The target is the CarD-like/TRCF RNAP-interacting domain-containing protein from unclassified Chloroflexota.

Target sequence: MTNKITIDLGDIYLVPNEKYDETHYHVVIVKSKDNWFLLVPLNSMEKLDHRLQDPACVLNPGEIPGLLKRKTQVTYKKSMLIKCNELLALIKSKDAKLITSTNGTTLEKIQQSITKSRKVPVEILDFYINNKMFA

Starting nanobody, numbered sequentially: QVQLQESGGGLVQAGGSLRLSCAASGSISSDDVMGWYRQAPGKQREFVAISQPGGPRYAGSVKGRFTISRDNAKNTVYLQMNSLEPEDTAVYYCNVVQGLAVYWGQGTQVTVSA

Predicted structure:
Amino acid sequence: MTNKITIDLGDIYLVPNEKYDETHYHVVIVKSKDNWFLLVPLNSMEKLDHRLQDPACVLNPGEIPGLLKRKTQVTYKKSMLIKCNELLALIKSKDAKLITSTNGTTLEKIQQSITKSRKVPVEILDFYINNKMFA
Amino acid sequence: QVQLQESGGGLVQAGGSLRLSCAASGSISSDDVMGWYRQAPGKQREFVAISQPGGPRYAGSVKGRFTISRDNAKNTVYLQMNSLEPEDTAVYYCNVVQGLAVYWGQGTQVTVSA
């Protein structure tokens, strides 16, 4: 069989975000018809800058078994849009790494909570809404 | 299932005003997000305004001119459009986001003449 890399909704990548010069776990939550992904980062809530606090989606350790050690938020403010080919290139160069995948319940929570965030960028919210009906 | 009915579109001169309405039928919670989008010919559908708990949000191109409001008792969202410009000409769609589902209306035409 060929070594085909597939990127699925619910996959969790350790991936750099150059805009913020940070590397965090990101959950893949949307794939568009023109092959873009929406990735949302996870941050431990311990010692998180208050300006980044976002109560829309808070995860407890058991909601991603083996990954989350502490109460964790989805930081929708720092969401990223990335083309499929760009993410594949990062995976092939080992700058991004698949760590695990969410179960369906946790993925659904993350997906539907984005509209409750007061901090999600408008362009991210627009991408989510316009592309969710086709997933 | 949620069904959406837009109304209030039409032809207006530049500088004029219109008020769009979108009535939703079916089971809708006050926590369900409602919003307005628009699509000009040959362009992708773009965000205009969203009504969510905690207050409204607007696209930069309409901020200060458009106002979204919501009457939860009637399951209706409104878009007050002031200082209209020809570039606002589009089909305006409302939506409701309910969990993982997004429901769209059929749209109402707004045409702003010079």
């Amino acid at each position: 069989m060929t070594n085909k890399i597939t990127i699925d909704l619910g996959d969790i990548y350790l991936v750099p975000n150059e805009k913020y010069d940070e590397t965090h776990y990101h959950v893949v939550i949307v794939k568009s018809k023109d092959n873009w992904f929406l990735l949302v980062p996870l941050n431990s809530m311990e010692k998180l800058d208050h300006r980044l606090q976002d109560p829309a989606c808070v995860l407890n350790p058991g909601e991603i078994p083996g990954l989350l050690k502490r109460k964790t938020q989805v930081t929708y403010k720092k969401s990223m849009l990335i083309k499929c080919n760009e993410l594949l290139a990062l995976i092939k160069s080992k700058d991004a790494k698949l760590i695990t995948s969410t179960n369906g319940t946790t993925l659904e929570k993350i997906q539907q909570s984005i509209t409750k965030s007061r901090k999600v960028p408008v362009e991210i919210l627009d991408f989510y809404i316009n592309n969710k009906m086709f997933a | 299932q949620v069904q959406l009915q837009e109304s209030g579109g039409g032809l207006v001169q530049a500088g004029g005003s219109l008020r769009l309405s979108c009535a939703a039928s079916g089971s809708i919670s006050s926590d369900d997000v409602m919003g307005w989008y628009r699509q000009a010919p040959g362009k992708q559908r773009e965000f205009v305004a969203i009504s969510q708990p905690g207050g409204p949000r607007y696209a930069g191109s309409v901020k200060g001119r458009f106002t979204i409001s919501r009457d939860n008792a009637k399951n209706t969202v409104y878009l007050q459009m002031n200082s209209l410009e020809p570039e606002d000409t589009a089909v305006y769609y409302c939506n409701v986001v309910q969990g993982l589902a997004v429901y769209w209306g059929q749209g109402t035409q707004v045409t702003v003449s010079a």

The structures and all effects on binding described here were computed, not measured.

The first design combined G54I in CDR2 with G99S and V102A in CDR3, and was strongly disfavored by the calculation. The original residues had only grazed the target: Gly54 at Arg118, Gly99 at Gln112 and Tyr128, and Val102 at Ile129 and Lys132. The mutant had no reliable pose, so no single mutation could be blamed.

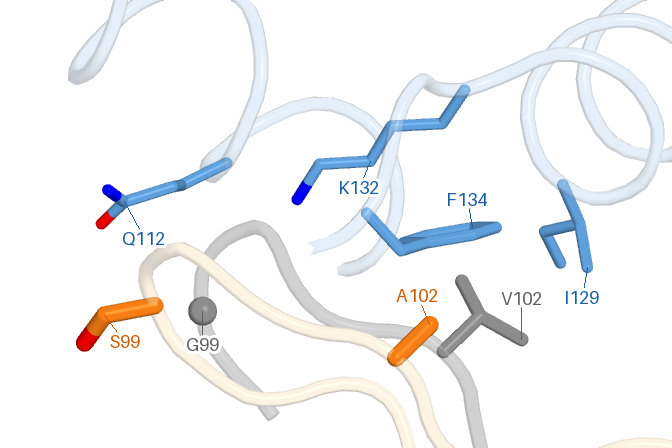
V102A and G99S near target Gln112, Ile129, Lys132 and Phe134, with old side chains gray, new ones orange and target residues blue. Dashes in these pictures mark polar contacts in a single prediction; only those that persist from model to model count as bonds in the text.

With R57K in CDR2, the modelled interface improved, and this design became the baseline. Arg57 had packed against target Val120 and hydrogen-bonded to its backbone, whereas lysine leaned on Val122. Elsewhere, the binder's Tyr37 traded contact with target Ile129 for a hydrogen bond to Asp126, and its Pro53 engaged target Lys116 and Arg118. The benefit may have come from this wider resettling.

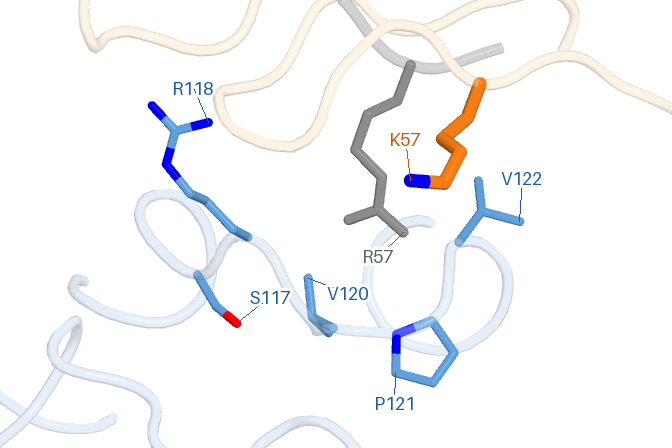
R57K beside target Val120 and Val122.

K57H made the modelled interface deteriorate sharply. Histidine still touched target Val122, although binder Pro53 and Val102 lost packing. A short, mostly neutral ring may be a poor substitute for a flexible cationic chain, but the contacts hardly explained so large an effect.

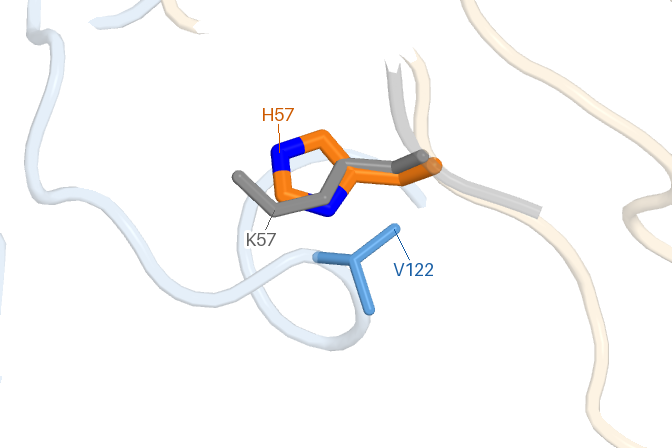
K57H beside target Val122.

The CDR3 pair G99A and L100T was strongly disfavored, leaving no dependable pose. Leu100 had lain against Glu108, Gln111 and Gln112 of a target helix and also contacted Lys132. Threonine offers less nonpolar surface, while alanine restricts a backbone that glycine leaves free; either could have mattered.

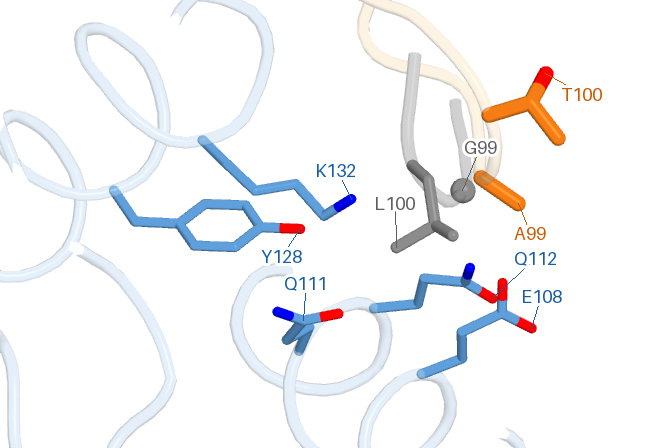
L100T and G99A near target Glu108, Gln111, Gln112, Tyr128 and Lys132.

G55L in CDR2 was favored and joined the baseline. Glycine had made no lasting contact, but leucine packed against target loop residue Arg118, plausibly using the hydrocarbon stretch of the arginine side chain. The binder's framework residues Tyr37 and Phe47 also gained helix contacts.

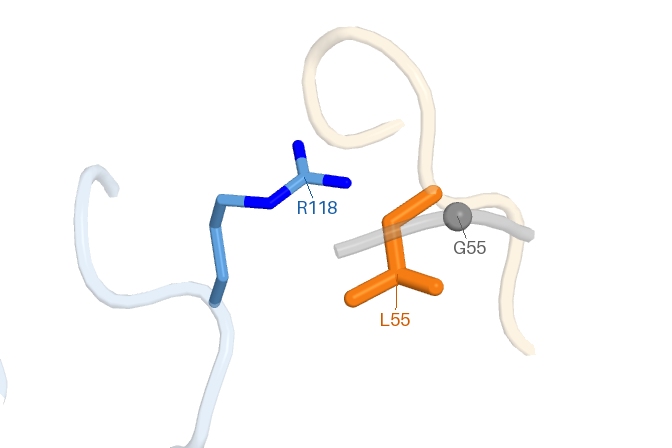
G55L beside target Arg118.

S30G and D31I in CDR1, together with A101N in CDR3, improved the modelled interface, and all were carried forward. Neither CDR1 replacement touched the target steadily, and Asn101 merely brushed target Met133. However, the neighboring binder residues Asp32 and Val33 gained packing on target Thr115 and Leu125, respectively. The gain may have been indirect and could not be assigned to one mutation.

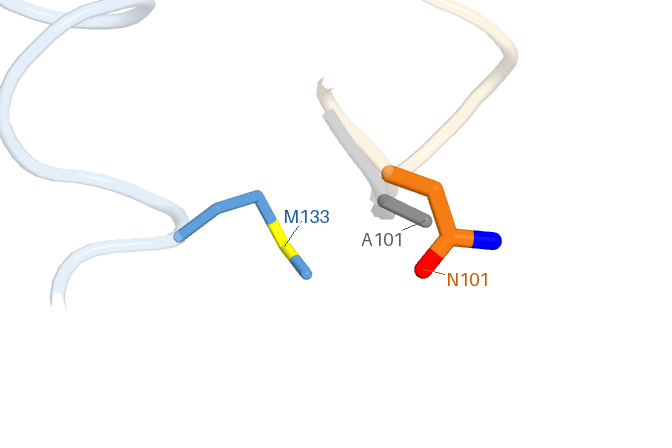
A101N beside target Met133.

The reversion K57R left the modelled interface about as good as the baseline, which was kept. Arginine regained its hydrogen bond to the backbone of target Val120 while touching Val122, but the binder lost packing at Asp32, Val33 and Pro53. Lysine's earlier advantage apparently depended on its surroundings.

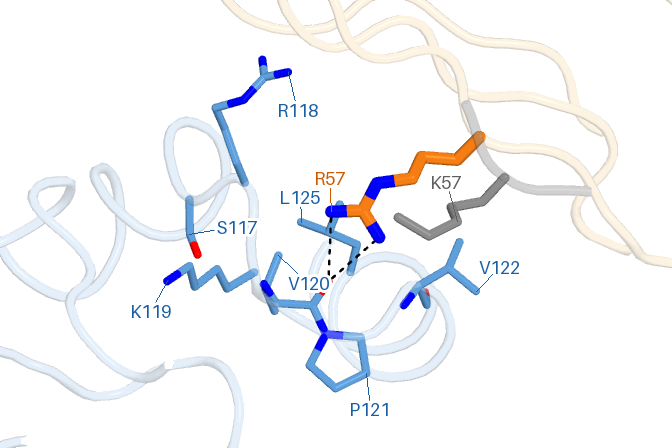
K57R beside the target segment from Ser117 to Val122, and Leu125.

Combining D32Q, L100I and N101D caused a large deterioration in the model. Gln32 preserved the contact with target Thr115, but Ile100 gave up target Glu108 and Gln111, touching Gln112 and Met133 instead. Asp101 made no steady contact. Isoleucine branches close to the backbone and may have fitted the helix poorly, although the altered charges could also have contributed.

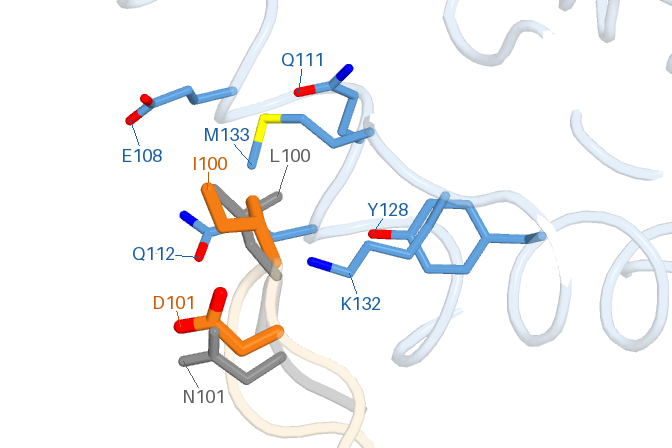
L100I and N101D near target Glu108, Gln111, Gln112 and Met133.

The calculation strongly disfavored Q52W in CDR2. Tryptophan retained glutamine's contact with target Leu125 and added Arg118 and Val120, while binder Val33 lost its hold on Leu125. More contact was therefore not necessarily better. The ring may have crowded a site suited to a slender amide, which in the starting design had hydrogen-bonded to the target backbone.

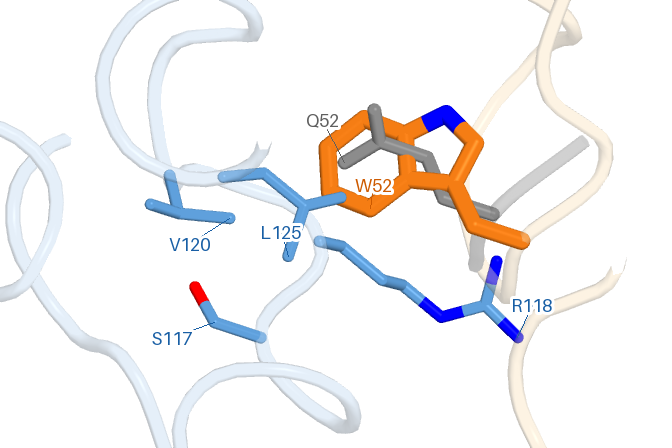
Q52W among target Ser117, Arg118, Val120 and Leu125.

L100M made little difference to the modelled interface and was not retained. Methionine kept target Gln111 and Gln112 while losing Glu108, suggesting that another long nonpolar side chain could serve here.

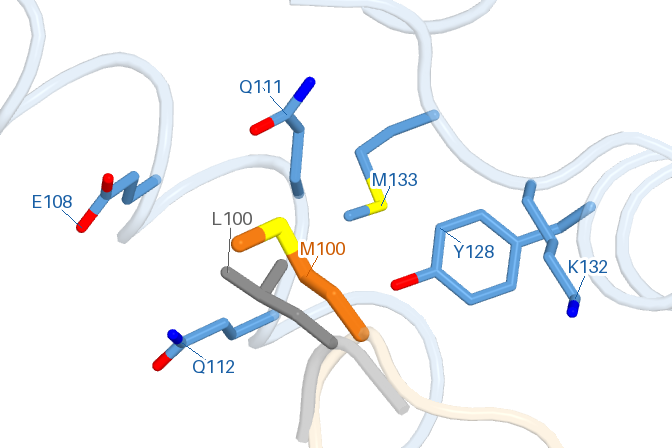
L100M near target Glu108, Gln111 and Gln112.

P53A with K57R was neither favored nor disfavored, so the baseline stood. Proline had packed against target Thr115, Lys116 and Arg118, whereas alanine only skimmed Arg118. Hydrogen bonds to the target backbone perhaps compensated: Arg57 reached Val120, and binder Gln52 reached Thr115 and Ser117.

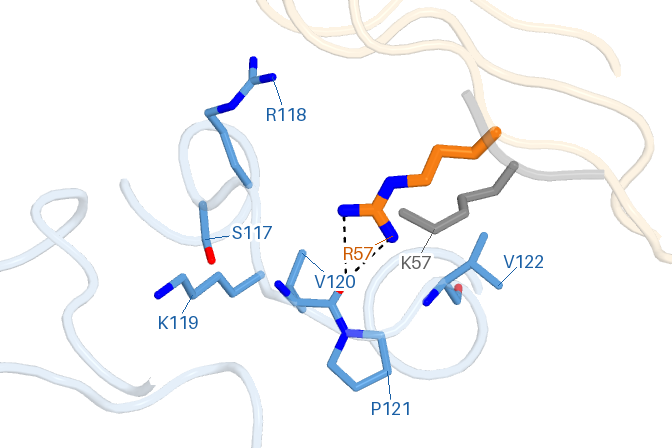
K57R beside the target segment from Ser117 to Val122.

With P53Y, G54Q and L100I, the modelled interface deteriorated. Despite its size, Tyr53 made only glancing contact with target Thr115 and Lys116, and Gln54 found no steady partner. Ile100 again exchanged target Glu108 and Gln111 for Met133, adding to the suspicion against isoleucine without isolating its effect.

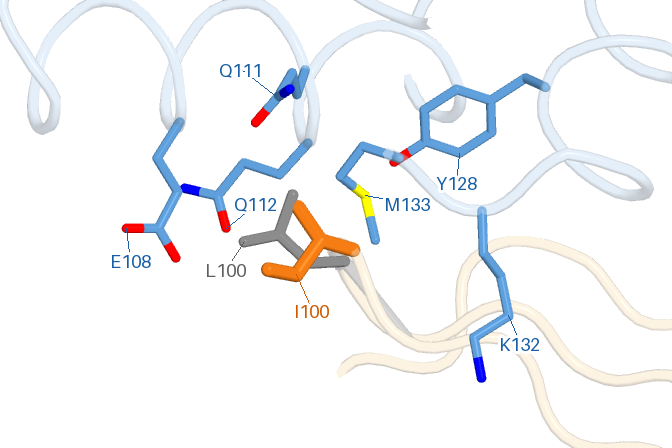
L100I near target Glu108, Gln111, Gln112 and Met133.

P53A with P56L was favored and became the baseline. Ala53 packed against target Arg118 and hydrogen-bonded to it through its own backbone, while binder Gln52 bonded to the backbone of target Thr115 and Ser117. Leu56, like the proline before it, had no steady contact. Removing both prolines may have let CDR2 settle against the target loop, though their separate contributions remained unknown.

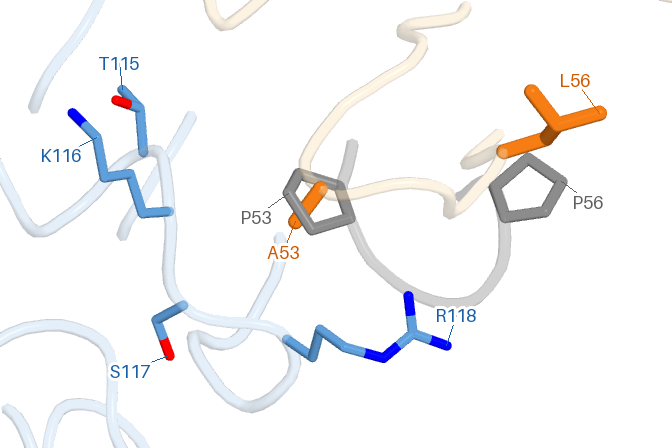
P53A and P56L near target Thr115, Lys116, Ser117 and Arg118.

On this background, K57R left the modelled interface essentially unchanged, and lysine stayed. Lys57 by now hydrogen-bonded to the backbone of target Val120 and packed against Val122, and arginine simply did the same.

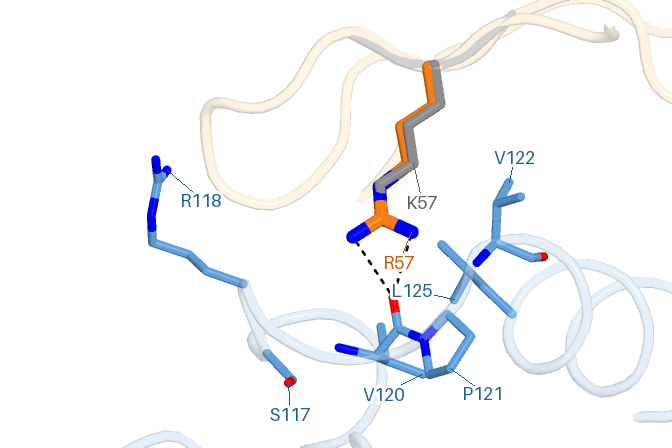
K57R beside target Val120, Pro121 and Val122.

A53D, K57R and N101A together were disfavored. Asp53 lost the backbone hydrogen bond and most of the packing with target Arg118, despite their opposite charges. Ala101 lost the contact that Asn101 had by then formed with target Phe134. Since Arg57 kept lysine's contacts and had been neutral alone, the other mutations were the likelier causes.

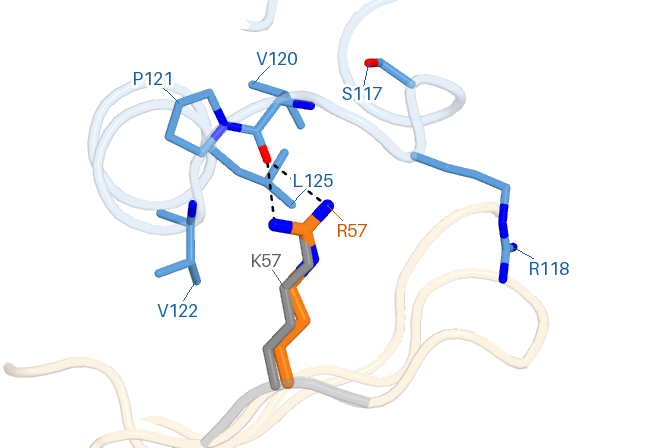
K57R near target Arg118, Val120 and Val122.

The best design overall carried S30G, D31I, P53A, G55L, P56L, R57K and A101N. Its interface was confidently predicted and was strongly favored over the starting one.

Final sequence: QVQLQESGGGLVQAGGSLRLSCAASGSISGIDVMGWYRQAPGKQREFVAISQAGLLKYAGSVKGRFTISRDNAKNTVYLQMNSLEPEDTAVYYCNVVQGLNVYWGQGTQVTVSA

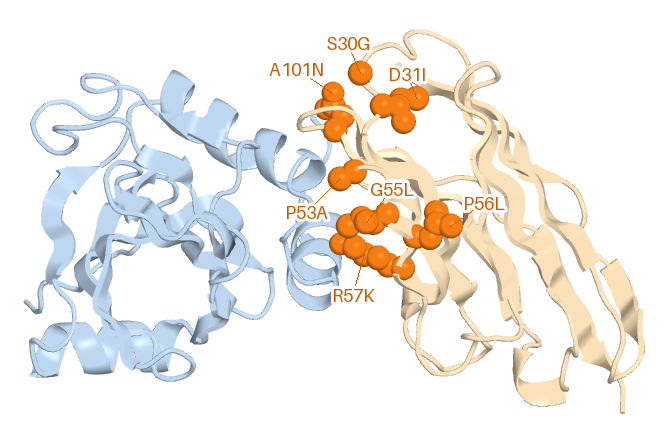
The final complex, with the target pale blue, the binder pale orange and side chains that differ from the start as orange spheres.

For this target, the predictions favored a CDR2 fitted closely to the segment from Thr115 to Val122. In the binder, that meant glutamine at 52 for backbone hydrogen bonds, a small residue at 53 and leucine at 55 against target Arg118, and lysine or arginine at 57. Leucine or methionine suited position 100, against target Gln111 and Gln112.

Other contacts in the final model were not tested individually. Binder Asp32 formed a salt bridge with target Lys116, and binder Tyr37 hydrogen-bonded to target Asp126 and Asn130. The binder's nonpolar Val33, Phe47, Ile50, Val97 and Trp104 covered target Thr115, Val122, Leu125 and Ile129, while its Asn101 and Val102 met target Phe134.

The predictions argued most clearly against tryptophan at 52 and histidine at 57. With less certainty, because these mutations came in combinations, they also discouraged replacing the binder's Gly54 or Gly99, placing tyrosine or aspartate at 53, and using isoleucine or threonine at 100.